# Antibody variants against a bacterial DNA polymerase subunit beta

The target was a bacterial protein annotated as DNA polymerase subunit beta, possibly a single domain of it. The site combined hydrophobic side chains from helices and strands with polar residues near the N-terminus and an accessible strand edge near the C-terminus.

Target sequence: MEQIQEFCQRWQVTEFALFGSVLRDDFRTDSDIDILITFSPTAKRGLTETLQMRDELQAIFNRPVDLIVKAAIERSENWLRRKNILESAQVIYAA

Starting antibody Fv: VH: EVQLVQSGAEVKKPGASVKVSCKASGYGFAVYSYHWVRQAPGQGLEWIGGILPLLGQIKYRQKFQGRVTMTADTSTSTVYMELSSLRSEDTAVYYCARGKVLFTKYGEKSLISVWGQGTLVTVSS VL: DVQVTQSPSSLSASVGDRVTITCRSSQSALYSNGKNYLSWYLHKPGKAPQLLIYEASNRASGVPDRFSGSGSGTDFTLTISSLQPEDFATYYCMQNDDGYLTFGQGTKVEIK

This is the structural model for those sequences.
Amino acid sequence: MEQIQEFCQRWQVTEFALFGSVLRDDFRTDSDIDILITFSPTAKRGLTETLQMRDELQAIFNRPVDLIVKAAIERSENWLRRKNILESAQVIYAA
Amino acid sequence: EVQLVQSGAEVKKPGASVKVSCKASGYGFAVYSYHWVRQAPGQGLEWIGGILPLLGQIKYRQKFQGRVTMTADTSTSTVYMELSSLRSEDTAVYYCARGKVLFTKYGEKSLISVWGQGTLVTVSS
Amino acid sequence: DVQVTQSPSSLSASVGDRVTITCRSSQSALYSNGKNYLSWYLHKPGKAPQLLIYEASNRASGVPDRFSGSGSGTDFTLTISSLQPEDFATYYCMQNDDGYLTFGQGTKVEIK
Repeated sequence: MEQIQEFCQRWQVTEFALFGSVLRDDFRTDSDIDILITFSPTAKRGLTETLQMRDELQAIFNRPVDLIVKAAIERSENWLRRKNILESAQVIYAA
Repeated sequence: EVQLVQSGAEVKKPGASVKVSCKASGYGFAVYSYHWVRQAPGQGLEWIGGILPLLGQIKYRQKFQGRVTMTADTSTSTVYMELSSLRSEDTAVYYCARGKVLFTKYGEKSLISVWGQGTLVTVSS
Repeated sequence: DVQVTQSPSSLSASVGDRVTITCRSSQSALYSNGKNYLSWYLHKPGKAPQLLIYEASNRASGVPDRFSGSGSGTDFTLTISSLQPEDFATYYCMQNDDGYLTFGQGTKVEIK
């Protein structure tokens, strides 16, 4: 079983995308992985779950991750950040 | 625009190994999968295997398991395929190709849209 | 293992002809997201393969309108509505099965 596949099924993630430096030529072996996720409406979400998901993803990618929920970015008043993230993200999992 | 540039042609004797390189130009090297596909004279395209550098994930066609090794070097944006214990039937043009990866609950999907120029490997006495 | 079979293995045609190539898989390419992960490639001697059709029916960028793909599940068709001189080549379908790629055996389209 693929690690991303198992993670998304268990946490009820319906879309998993990458953005930031991993998609650019300034990505280094020690760069953070920027991750944009979408949850099923019934997914259990809270601080404990968020920290555990981050820790699991750091083990999968073997480096620090920055985990962002898509709905939170969609509500952001910072339109430039919203545009940059949502337009550049590359989906690597879809339910 | 991405390009895949492969190393030059090789002539090898039976029993030797060959290592072919494929350098990707463009962004996002680590998030794509890289595949090796060969075409022997008079034959069709044959997939050998693929590597996803970001996750260190490697898949080989069973036929090649034990003789092929694929590696990636993110610092040089280069993927490699090494084929050992060469035989005359390994004479082929070897292509690298880049795929956009999508995981689903039913498995991994890749769309191959960019190809290297090919590397002729000739195995002869 | 997924088996992918093309028909015919070769054909002869003239410029302007309508050409139809079929691809049959032992395993459905249709997934719950409604997409078929079946692609078509064109390959000429001395050149790299070229993507023509992805997800069964979508033309890749720069591919002329005369190329079309159809089908779903296990049976797929590539149609060239009016064959041009540059279309004489070998055509391959390819199915992705959990990251394992399987090409059909190819269909050689030759000038009559």

Every structure and effect described here was a prediction, and no binding measurement contributed. Antibody residues are marked HC (heavy chain) or LC (light chain) and numbered sequentially along each chain; residues without a prefix belong to the target. Each round tested one or more swaps on the working design, the best variant up to that point.

## Round 1: HC G28->T / LC G99->S

HC G28, in CDR-H1, grazed target V22, L23 and R24, while LC G99, in CDR-L3, had no lasting contact. The double swap was inferior by the score and was dropped. The threonine packed against L23 and R24, but neighbouring HC Y27 lost its packing on R24 and D25, so the added side chain may have displaced the loop. The serine made no stable contact, although an indirect effect could not be excluded.

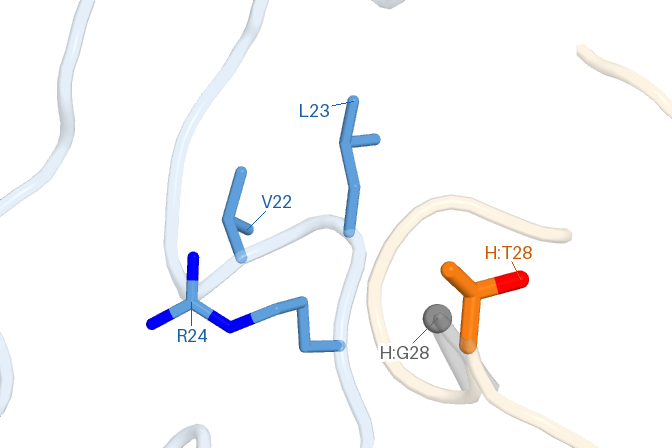
HC G28->T beside target V22, L23 and R24, with the old residue in gray, the new in orange and target residues in blue. Dashes in these pictures mark polar contacts in a single prediction; only those that persist from model to model count as bonds in the text.

## Round 2: HC L55->F / HC L102->M

HC L55, in CDR-H2, rested on target I4 and F61, and HC L102, in CDR-H3, on I92 and Y93. Replacing both gave a variant far inferior by the score, and the leucines stayed. The complex could not be modelled reliably, so the new contacts were unknown. Both replacements were hydrophobic, which suggested that shape mattered at one or both positions.

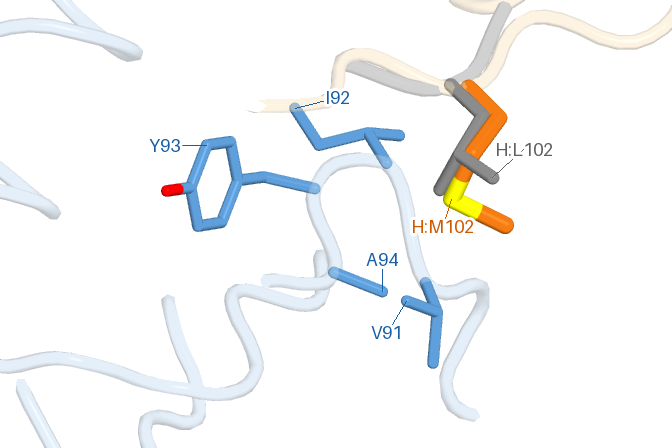
HC L102->M with target V91, I92, Y93 and A94.

## Round 3: HC K105->W

HC K105, in CDR-H3, lay against target Q9 and hydrogen-bonded through its backbone to Q5 and Q9. Tryptophan proved inferior by the score and was not kept. It preserved both interactions with Q9 but lost the bond to Q5, and its large ring apparently found no new partner in compensation.

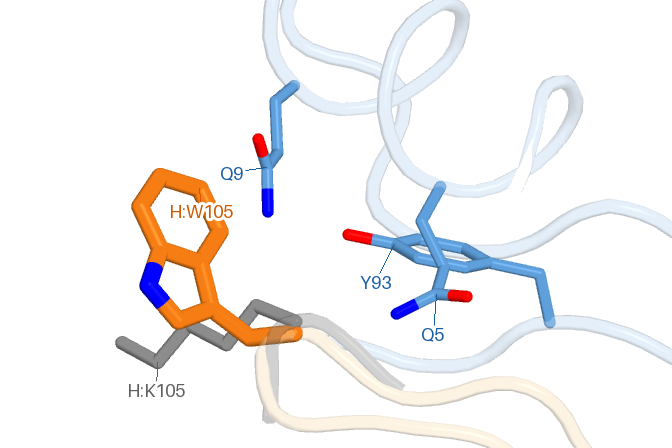
HC K105->W with target Q5, Q9 and Y93.

## Round 4: HC S113->T

HC S113, in CDR-H3, had no persistent contact with the target. Threonine was about level by the score, so serine remained. The new residue also stayed clear of the interface, where its extra methyl group presumably mattered little.

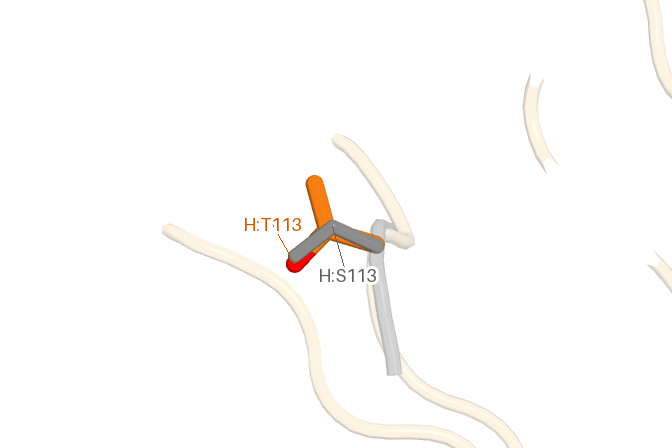
HC S113->T, with no target residue near enough to draw.

## Round 5: HC K105->P

This swap again replaced the lysine that engaged target Q5 and Q9. By the score, proline was superior, and it entered the working design. It exchanged the glutamine contacts for packing on Y93 and A95, while LC D98 ceased to lie near the similarly charged target E2. Proline restricts the backbone and offers a compact nonpolar ring, which may have suited this aromatic and aliphatic surface.

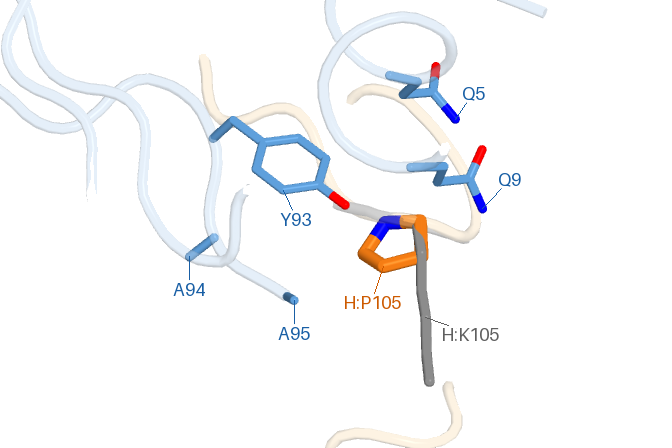
HC K105->P with target Q5, Q9, Y93, A94 and A95.

## Round 6: HC P105->A

HC P105 now sat against target Y93 and A95. Alanine in its place was inferior by the score, and proline was retained. A backbone hydrogen bond to Q9 returned, but the packing disappeared, implying that a small nonpolar side chain was not sufficient.

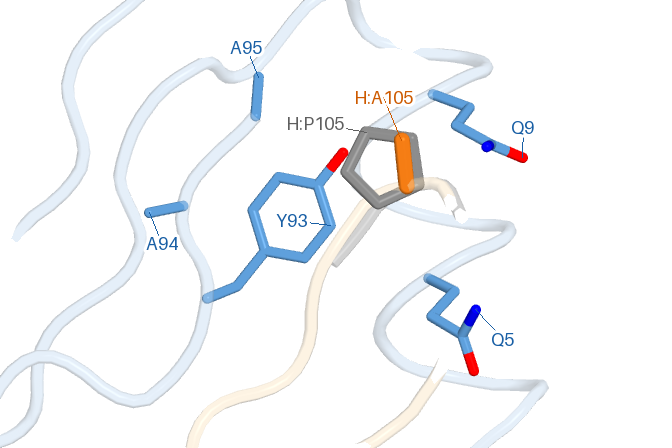
HC P105->A with target Q5, Q9, Y93, A94 and A95.

## Round 7: HC L54->I / HC S110->N

HC L54, in CDR-H2, occupied a hydrophobic patch formed by target V22, F27 and F61; HC S110, in CDR-H3, had no regular partner. The pair was superior by the score, and both swaps were carried forward. Isoleucine kept the leucine's contacts and also reached I33, while framework residue HC T74 met F27. The asparagine remained unengaged, and LC D98 returned to the vicinity of E2. A closer fit of the beta-branched isoleucine was a plausible cause, although neither swap was tested alone.

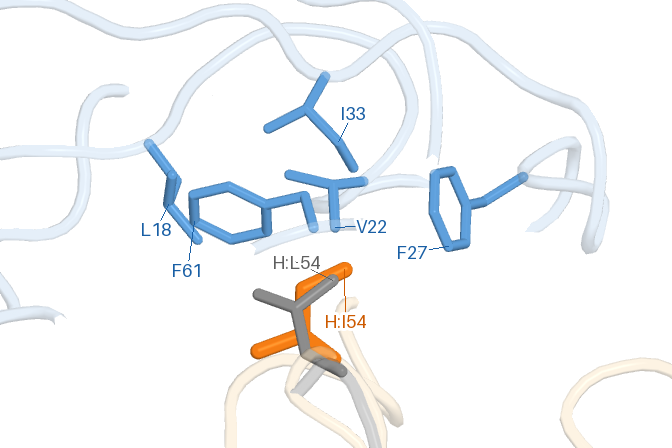
HC L54->I with target L18, V22, F27, I33 and F61.

## Round 8: HC G107->M

HC G107, in CDR-H3, only brushed target Q5. The methionine variant was inferior by the score and was set aside. Its long side chain engaged Q5 no further. Elsewhere, HC L102 gained V91 and LC D98 moved away from E2, but HC F103 lost its packing on I92. Glycine may have allowed a loop conformation that methionine disturbed.

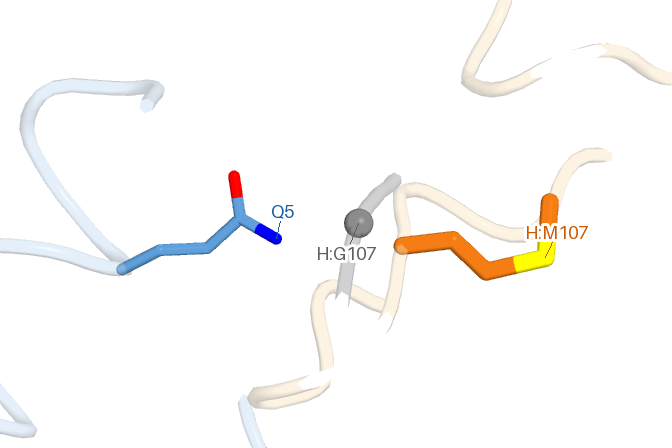
HC G107->M with target Q5.

## Round 9: HC P105->T

Threonine replaced the proline that packed against target Y93 and A95. The result was inferior by the score, leaving the working design unchanged. Threonine held A95 but not Y93, consistent with a role for proline's contact with the aromatic ring, its rigidity, or both.

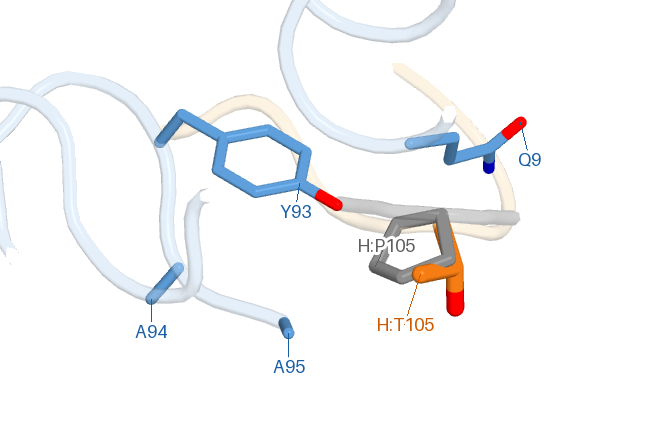
HC P105->T with target Q9, Y93, A94 and A95.

## Round 10: HC G28->R / HC G107->R

By this stage HC G28 shared a backbone hydrogen bond with target L23, and HC G107 still skimmed Q5. With both arginines, the design was inferior by the score, so the glycines stayed. HC R28 kept the bond, packed on L23, and hydrogen-bonded to Q90 and the backbone of S88, whereas HC R107 added no contact. Among other shifts, HC I54 lost I33. The new polar contacts may not have repaid the loss of glycine's conformational freedom, but the two positions could not be separated.

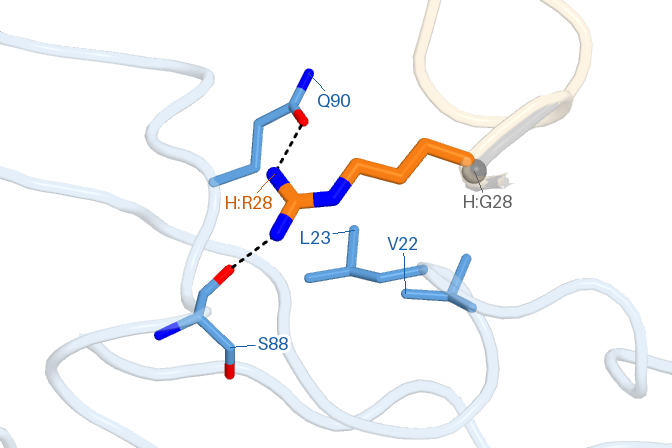
HC G28->R with target V22, L23, S88 and Q90.

## Round 11: HC Y32->F

HC Y32, in CDR-H1, formed a hydrogen bond with target Q90. Removing its hydroxyl left the score essentially unchanged, and tyrosine was kept. Phenylalanine made only glancing contact with Q90, so the bond probably contributed little, as is common where water competes for polar groups.

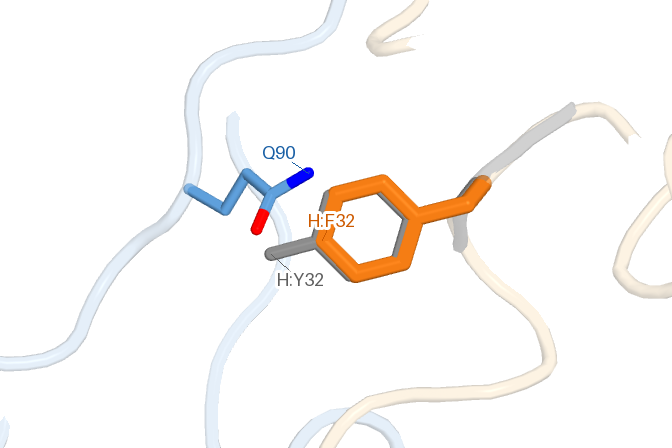
HC Y32->F with target Q90.

## Round 12: HC Q57->S / HC K109->I

HC Q57, in CDR-H2, scarcely reached target E2, and HC K109, in CDR-H3, had no sustained contact. This combination emerged as superior by the score and became the working design. Neither new residue gained a partner. LC D98 moved away from E2, and HC F103 lost its packing on I4. The contacts did not explain the gain, since the same charge separation had also accompanied inferior variants.

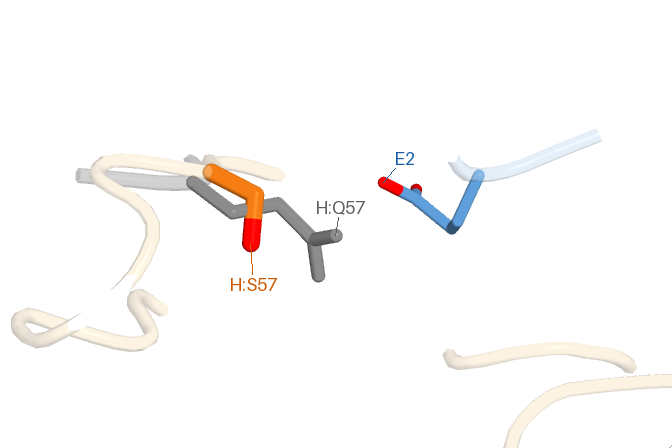
HC Q57->S with target E2.

## Round 13: HC P105->L / HC E108->D

HC P105 lay on target Y93 and A95, while HC E108 sat near E2, another acidic residue. By the score the variant was far inferior, and it was discarded. Leucine contacted Q9 and A95 but not Y93. Aspartate hydrogen-bonded to Q5 yet stayed close to E2, and HC S57 gained a bond to E2. Losing proline probably contributed, as in earlier rounds, though the aspartate's share was unknown.

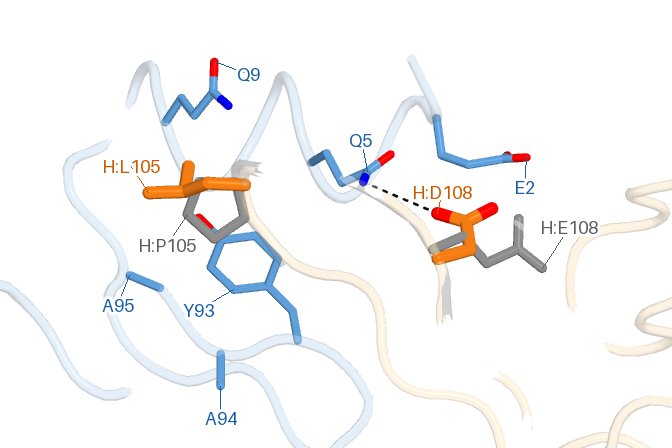
HC P105->L / HC E108->D with target E2, Q5, Q9, Y93, A94 and A95.

## Round 14: HC V101->I / HC L102->I

In CDR-H3, HC V101 lightly touched target V91 and I92, and HC L102 packed against I92 and Y93. The isoleucine pair was comparable by the score and was not adopted. HC I101 remained peripheral, HC I102 traded Y93 for V91, and HC F103 regained I4. These hydrophobic exchanges appeared to balance out.

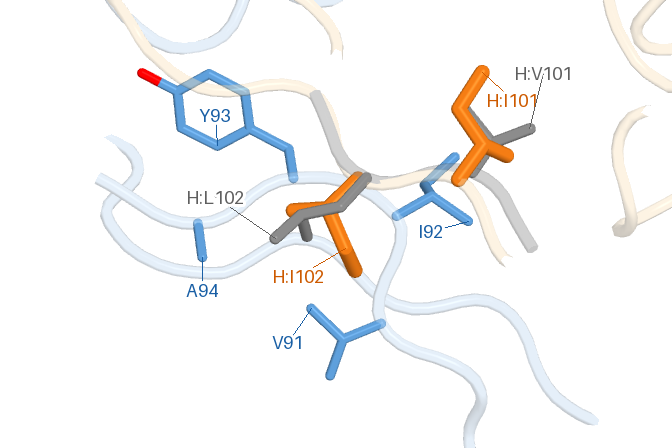
HC V101->I / HC L102->I with target V91, I92, Y93 and A94.

## Round 15: HC F103->L

HC F103 packed against target E2, Q5, I92 and Y93, and its backbone paired with those of I92 and A94. Leucine was inferior by the score, so phenylalanine remained. The strand contacts survived, but the side chain exchanged E2 and Q5 for M1 and I4, and HC L102 lost I92. HC L52, HC L55 and HC E108 also met M1. The rearrangement suggested that the aromatic ring fitted better between the strand and the N-terminal segment.

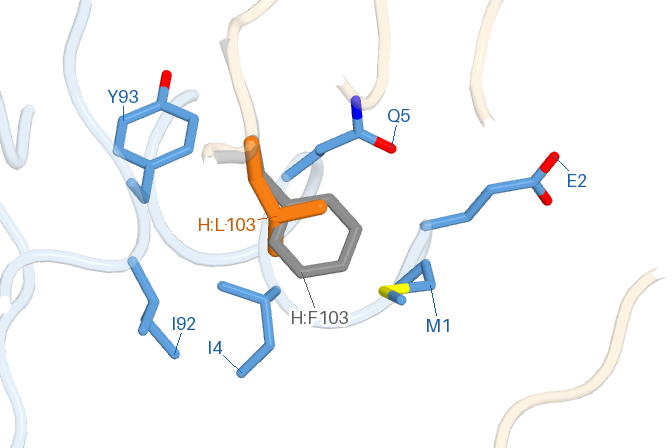
HC F103->L with target M1, E2, I4, Q5, I92 and Y93.

## Round 16: HC G56->D / LC S32->G

Neither HC G56, in CDR-H2, nor LC S32, in CDR-L1, consistently contacted the target. The score showed no clear difference, and neither swap was retained. Both positions stayed outside the interface. HC S57 gained a hydrogen bond to E2 while HC A30 lost F27, changes that were perhaps minor or offsetting.

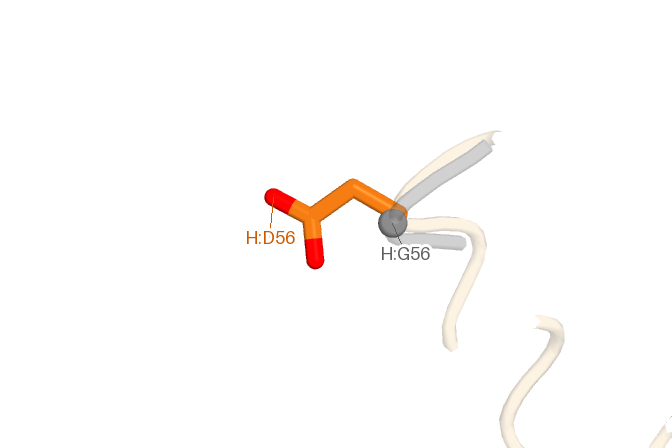
HC G56->D, with no target residue within drawing range.

## Round 17: HC L102->F

HC L102 rested on target I92 and Y93. Phenylalanine was far inferior by the score and was rejected. It kept only I92 and, unlike isoleucine, did not pick up V91 in place of Y93. The rigid ring probably fitted this strand surface less well than a branched aliphatic side chain.

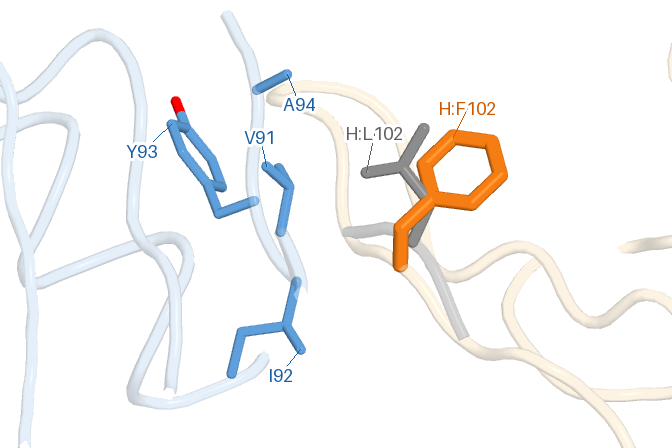
HC L102->F with target V91, I92, Y93 and A94.

## The design carrying HC L54->I / HC Q57->S / HC K105->P / HC K109->I / HC S110->N

The best design overall combined the swaps of rounds 5, 7 and 12. It was far superior to the start by the score, and its interface was predicted with confidence.

Final sequence: VH: EVQLVQSGAEVKKPGASVKVSCKASGYGFAVYSYHWVRQAPGQGLEWIGGILPILGSIKYRQKFQGRVTMTADTSTSTVYMELSSLRSEDTAVYYCARGKVLFTPYGEINLISVWGQGTLVTVSS VL: DVQVTQSPSSLSASVGDRVTITCRSSQSALYSNGKNYLSWYLHKPGKAPQLLIYEASNRASGVPDRFSGSGSGTDFTLTISSLQPEDFATYYCMQNDDGYLTFGQGTKVEIK

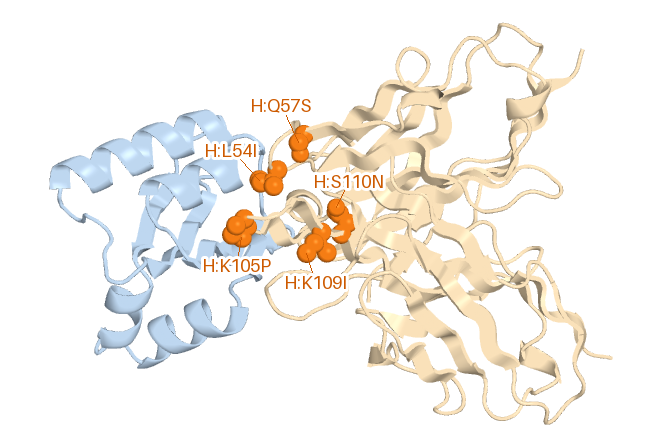
The final complex, with the target in pale blue, the antibody in pale orange and side chains differing from the start as orange spheres.

The predictions favored a heavy-chain interface built on two largely hydrophobic surfaces. At the target's C-terminal strand, they preferred a branched aliphatic residue at HC 102, phenylalanine at HC 103 with its backbone paired to I92 and A94, and proline at HC 105 against Y93 and A95. On the patch around V22, F27, I33 and F61, the favored design placed isoleucine at HC 54, although that swap was tested only in a pair, and leucine at HC 55, extending to I4. HC Y27, HC A30 and HC V31 covered the adjoining surface and HC K59 formed a salt bridge with E2, but none of these was varied.

The predictions argued against an aromatic ring at HC 102, leucine at HC 103, and each tested replacement of proline at HC 105. They also favored keeping glycine at HC 107 and, less certainly, at HC 28. Added hydrogen bonds were no reliable guide to improvement; closely fitting nonpolar side chains on undisturbed loops appeared to matter more for predicted binding.